Engineer: The target is the phosphohistidine phosphatase SixA from Pseudomonadota.

Target sequence: MPDTQLVKNVILWRHADAELCAPGQTDMARPLTAKGLKQSRAMAQWLQQYLPKNTVVLVSPALRALQTAEALNGKVIIEDVFQPDTRLTEVLAYLHQHTAENVLIVGHQPWLGELVAALLCLGDTPAVSVKKGAVWWLRLRQQGGSTYQLFSVQTPQLLD

Starting binder sequence: QFDPEAYAKILMEEFDDLLDDDKDEEAFRKLLQVAIDAYEETGDEEEFIRIALQILAAYSNDPDAFRRLLQ

Here is the predicted structure of the unmutated complex.
């Protein structure tokens, strides 16, 4: 194994607006609100215009993340490592071993914001504030070889 | 002659009331520095301005105020 290939495009999508936990309901079972469904559809339309053809879509097992990703109308891979309570180190380890050129990850705060900060090398910085439904698109820099830059940020709010 | 550091400073000054707290301000400043570093590699003014405004929009909680500033 002579080298480790870094993912070129790491596209991070926080699940859209979700219902509060009902009595007796687990956090994993919280569904999207009507607002969240509209947010997901708007963001999916934008993503579909710009996603690279070979993007692998990786989704948290939480219902709200699955419902968000459903708006893409494509194949998804559910990965337990992206569950709400995961740790940044586990997500980073997963990404360092992943072989796809481009990934879209549907996940959760705070670890999504921590991942943005880590990949952009922000140092001892608070986790980046990733709003519900927002996409933070990171792209591997051509110079430097192993660091990312911010390619795009989109929110449901900007799309109307 | 485009000066991305000057542009970032104007954004920080004009949009101070759109940022909710000191931690958001620190993250916003560092994200703008990432955009400045990228500009230093590419020279792409349009890309830098787009990214800077997208970062600001991501941190704003008032979409009407943000739209007014875009003019």

Analyst: All structures and outcomes here come from a prediction model, so real binding may differ.

Engineer: What does K30H+V34M+Q54I do to the binder?

Analyst: This mutant is expected to be a much weaker binder, and the model cannot place it reliably. In the starting design, K30 hydrogen-bonds to the target's L122 backbone and T125, V34 rests against its L120, and Q54 hydrogen-bonds to its S152 and V153 backbone. Isoleucine cannot make such side-chain bonds, but any of the three substitutions could be responsible.

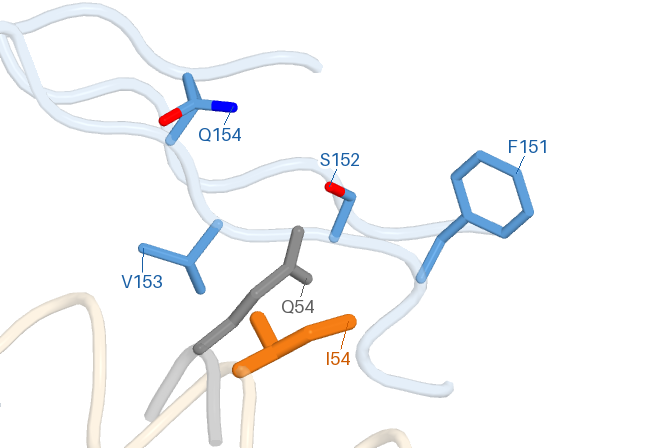
Binder substitution Q54I near target S152 and V153, with the old side chain gray, the new one orange and target residues blue. In every panel, a dashed line is a polar contact in that particular model; the discussion ignores those that don't recur across predictions.

Engineer: And Y59V+S60W+P63T?

Analyst: A weaker binder is expected. Y59 lies against the target's V128, S129 and W136, the S60 backbone bonds to its K131, and P63 meets its Q157. None of the replacements keeps a lasting contact. Valine probably lacks tyrosine's reach, though its share of the loss is unknown.

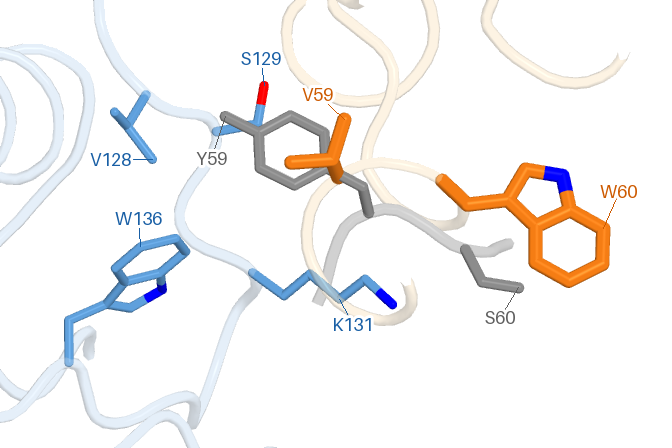
Y59V and S60W with target V128, S129, K131 and W136.

Engineer: What about A38T?

Analyst: It is expected to be a stronger binder and becomes the running best. In the binder's second helix, A38 only grazes Q149 on a target strand, whereas threonine settles against it. The slightly larger side chain plausibly fills a gap there.

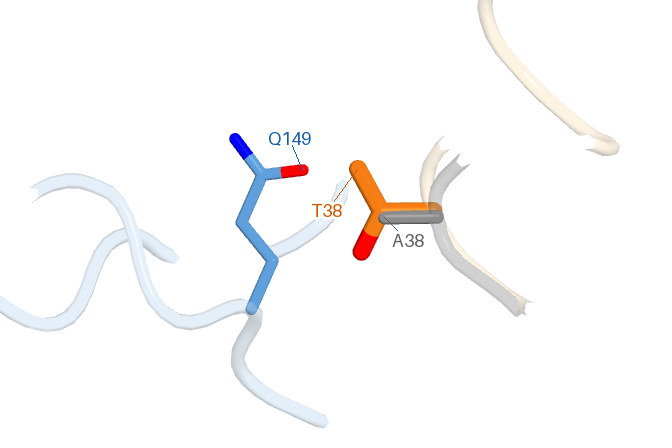
A38T beside target Q149.

Engineer: With T38 in place, how does K30T+L31N+E41Q fare?

Analyst: The expectation is a far weaker binder, with no dependable placement. Besides shortening K30, it puts a polar side chain where L31 nestles against the target's hydrophobic L122, V128 and W136. It also removes the charge behind E41's salt bridge to target R141. Each is a plausible cost.

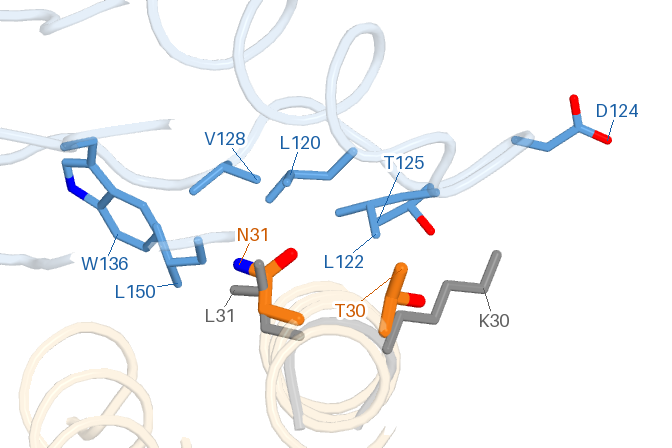
L31N and K30T, laid onto the earlier design's pose, near target L122, T125, V128 and W136.

Engineer: What happens with K23I+Q54H+Y59D?

Analyst: That mutant is expected to bind much more weakly, and its position on the target is uncertain. K23 normally leans on the target's P126, and Q54 bonds to its V153 backbone. Histidine may not reproduce that geometry, while aspartate at 59 brings a charge to where an aromatic ring meets target V128 and W136.

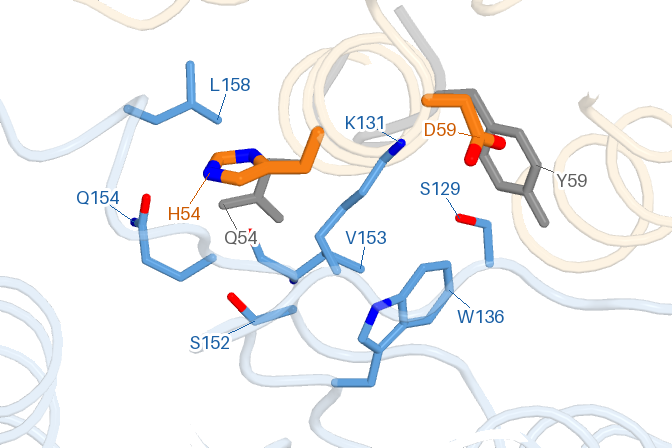
Q54H and Y59D with target S129, W136, S152 and V153.

Engineer: And F66M alone?

Analyst: It is expected to be a much weaker binder. F66, in the binder's fourth helix, sits against the target's L158, which methionine only brushes. The flexible chain may cover that leucine less well than a broad ring, or give the helix less support.

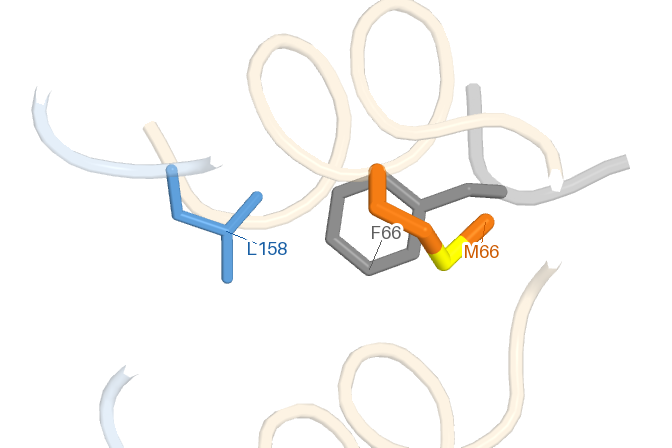
F66M next to target L158.

Engineer: How about K23L+K30N+F66L?

Analyst: This one is expected to be a weaker binder. L23 loses touch with the target's P126, N30 keeps the bond to its T125 but gives up L122, and L66 hardly reaches its L158. Binder L70 now meets L158 and Q54 bonds to target S152, which may cushion the losses.

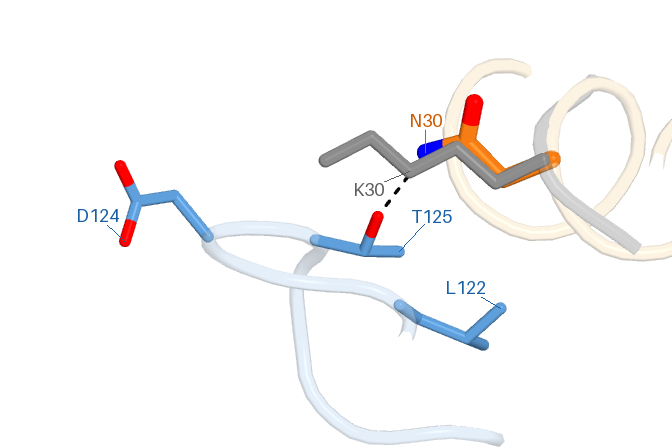
K30N with target L122, D124 and T125.

Engineer: What comes of A6K+E14R+A27Q?

Analyst: Binding is expected to stay about the same, so the running best stands. Positions 6 and 14, in the binder's first helix, stay clear of the target. Q27 outreaches alanine, lying against the target's T125 and bonding to the backbone of its A127 and S129. Lost contacts with target L120, V128 and F151 may offset that gain.

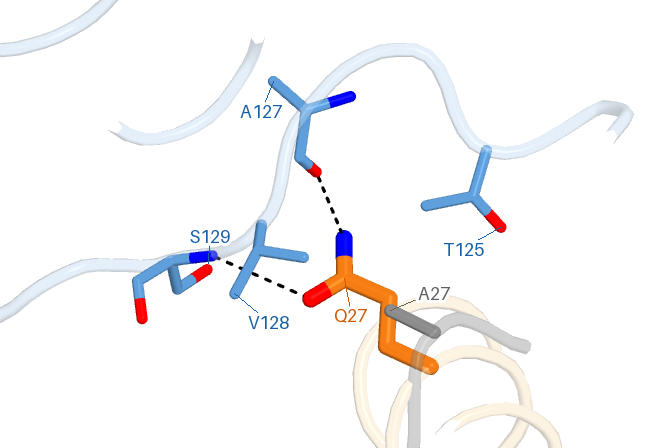
A27Q with target T125, A127, V128 and S129.

Engineer: What does K30Y do by itself?

Analyst: A much weaker binder is expected. Tyrosine rests on the target's T125, but lysine's two hydrogen bonds and its contact with target L122 disappear. Lysine seems to suit this loop because its long carbon chain can lie along the leucine while its charged tip reaches polar partners.

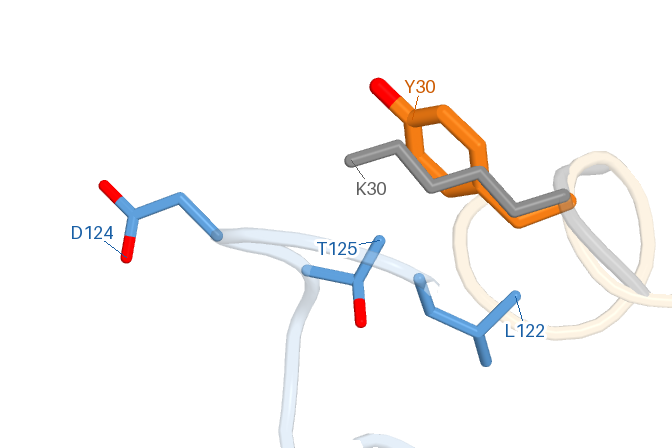
K30Y with target L122, D124 and T125.

Engineer: And within E26Q+K30Y+E47P?

Analyst: The mutant is expected to be a far weaker binder, and the model finds no convincing arrangement. E26 only skims the target's T125 and P126, and E47 its Q149 and F151. K30Y is already costly alone, and proline could also distort the binder's third helix.

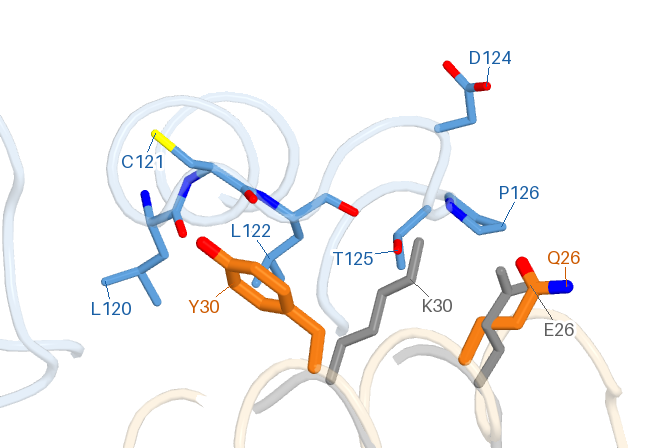
K30Y and E26Q, laid onto the earlier design's pose, near target L122, T125 and P126.

Engineer: How does A27E+K30I+I51V compare?

Analyst: It is expected to bind far more weakly. I30 still touches the target's L122 but cannot make lysine's hydrogen bonds, and V51 keeps target L150 while losing F151. E27 gains bonds to target S129, yet other binder residues slip off L120, L122 and V128. The new polar contacts apparently do not make up for all this.

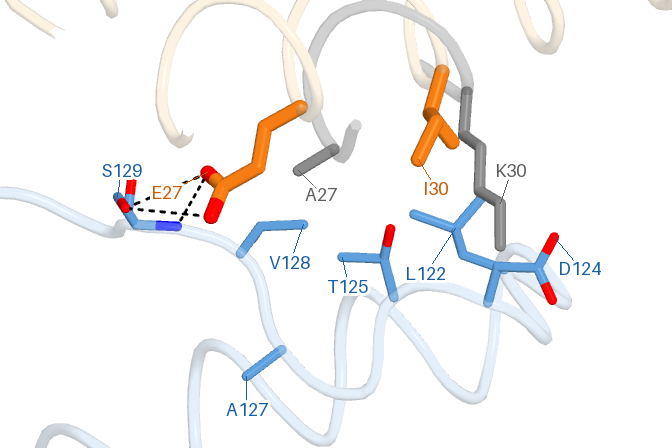
K30I and A27E with target L122, T125 and S129.

Engineer: What about E26N+V34A+E47I?

Analyst: Here the expectation is a much weaker binder with no trustworthy pose. Of the original residues, only V34 makes firm contact, with the target's L120. Alanine may leave a hollow there, although the other substitutions could matter too.

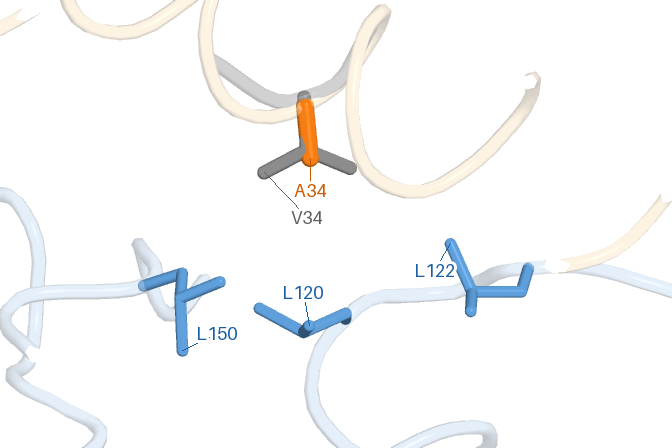
V34A with target L120, L122 and L150.

Engineer: And L19V+I55V+R67K?

Analyst: This mutant is expected to be a stronger binder, and all three substitutions enter the running best. The contacts do not explain why. Positions 19 and 67 have no persistent target contact just before or after the change. V55 trades isoleucine's firm contact with the target's L150 for glancing ones with W136, L150 and V153, and binder Y59 loses target V128.

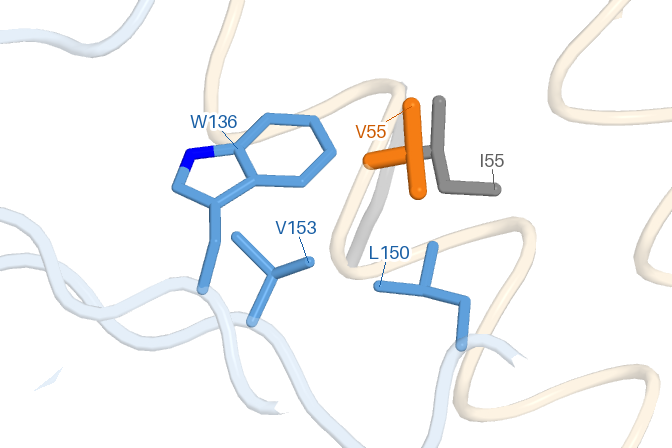
I55V with target W136, L150 and V153.

Engineer: From there, what does A27Q+I51V+F66V do?

Analyst: It is expected to be about as strong a binder, so it is not kept. Q27 bonds to the target's A127 and S129 backbone, V51 lets go of its F151, and V66 leaves its L158. Binder K67 takes up contact with L158 and bonds to the target's D160 backbone, which may explain why losing the ring is tolerable here.

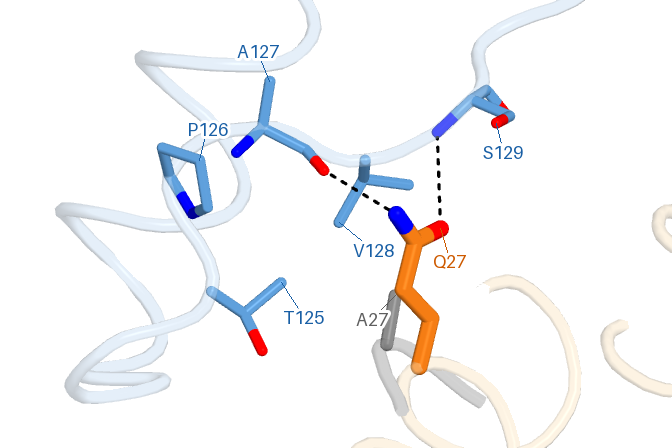
A27Q with target T125, A127 and S129.

Engineer: How about I51V+A57G+S60V?

Analyst: A stronger binder is expected, and it becomes the running best. The substituted residues gain little themselves: V51 keeps the target's L150 without F151, G57 largely withdraws from its L158, and V60 grazes K131 instead of Q157. Elsewhere, binder Q54 gains a bond to target S152 and P63 meets Q157, while K23 and Y59 lose contacts. The binder may seat itself slightly differently, but no single substitution can take the credit.

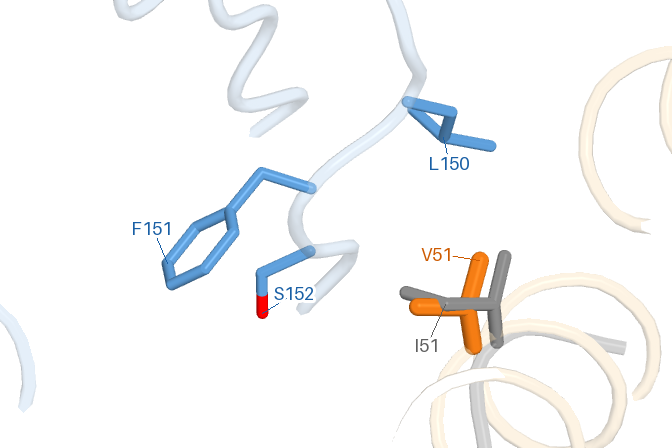
I51V with target L150, F151 and S152.

Engineer: What follows from D24N+A27Q+Y59F?

Analyst: No real change in binding is expected, and the running best stays. N24 preserves aspartate's hydrogen bond to the target's S129, while Q27 adds bonds to that serine and touches target V128. Y59 is only loosely engaged by now, as is F59, so its hydroxyl seems dispensable in this setting.

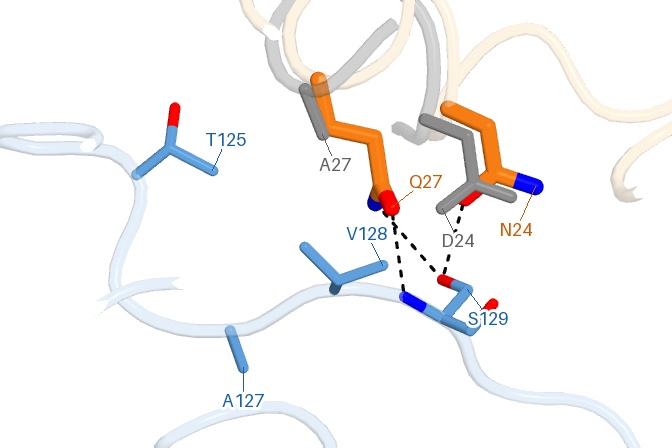
A27Q and D24N with target A127, V128 and S129.

Engineer: And D21G+D24N+N61K?

Analyst: That is expected to be a much weaker binder. This time N24 loses the bond to the target's S129. Binder loop positions 21 and 61 make no lasting target contact with either residue. Since D24N is tolerated in the previous mutant, the loop substitutions may be disturbing the binder's shape.

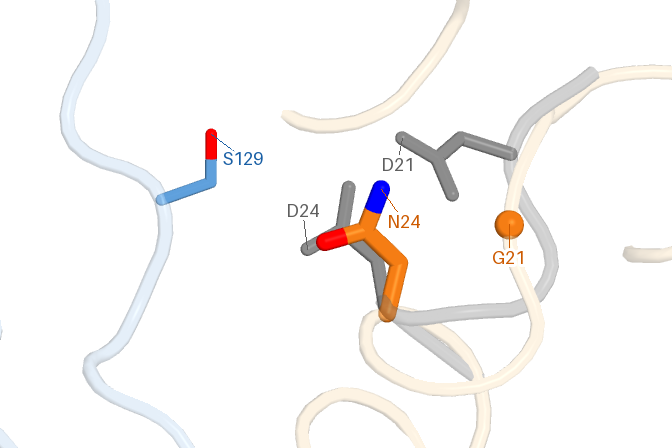
D24N and D21G with target S129.

Engineer: What does L18D do?

Analyst: It is expected to bind much more weakly, although neither residue engages the target. Binder D24 loses its bond to target S129, while K23 and Y59 regain contacts. L18 may help hold the binder's helices together, a hydrophobic job that a charged aspartate would do poorly.

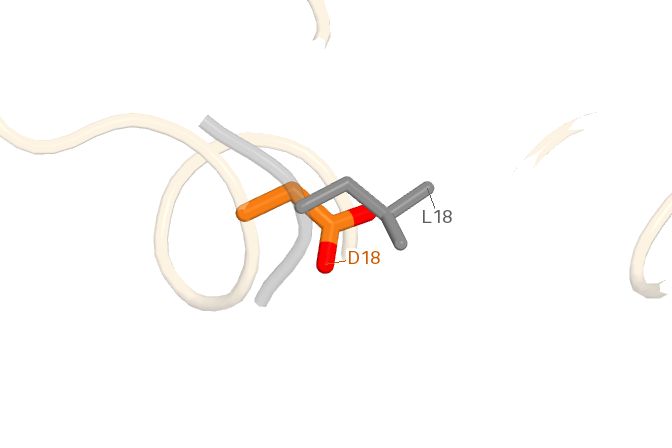
L18D in the binder, with no target residue close enough to be drawn.

Engineer: Which design is best overall?

Analyst: The one carrying L19V+A38T+I51V+I55V+A57G+S60V+R67K. It is expected to be a much stronger binder than the starting design, and its interface is predicted with confidence.

Final binder sequence: QFDPEAYAKILMEEFDDLVDDDKDEEAFRKLLQVAIDTYEETGDEEEFIRVALQVLGAYVNDPDAFKRLLQ

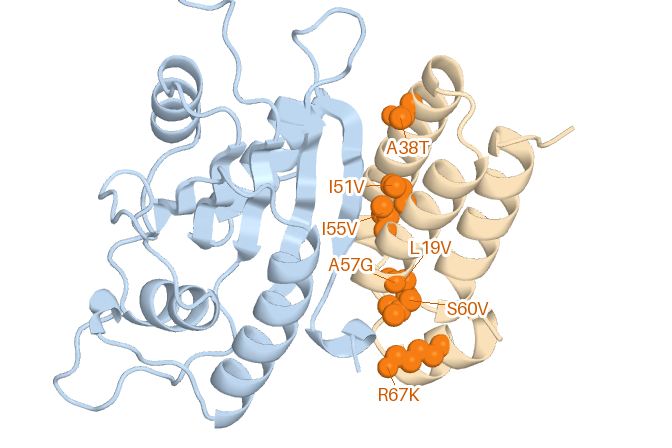
The final complex, with the target pale blue, the binder pale orange and side chains that differ from the start as orange spheres.

Engineer: So what does this target want from a binder?

Analyst: The predictions favor hydrophobic contacts bordered by well-placed polar ones. In the binder's second helix, L31 and V34 cover the target's L122, W136 and L120, and T38 fits against its Q149. Lysine is favored at 30, where in the final design it lies along target L122, bonds to its backbone and forms a salt bridge with D124. Binder E41 pairs with target R141, and D24 bonds to S129.

The binder's third helix follows a target strand, with V51 against L150 and polar E47, R50 and Q54 bonding to Q149, F151, S152 and V153. The A58 backbone bonds to target K131. In the fourth helix, P63 meets target Q157, while F66 and K67 cover L158. Smaller residues at 51, 55 and 57 appear in improved designs, though only in combinations.

The predictions disfavor replacing K30, putting methionine at 66, or putting aspartate at 18, even though that position lies outside the interface. Mutants that replace L31, V34 or Q54, or strip the ring from 59, also fare badly, but always alongside other substitutions. Extra hydrogen bonds from position 27 bring no net predicted gain in any combination tried, so more contacts alone are a poor guide.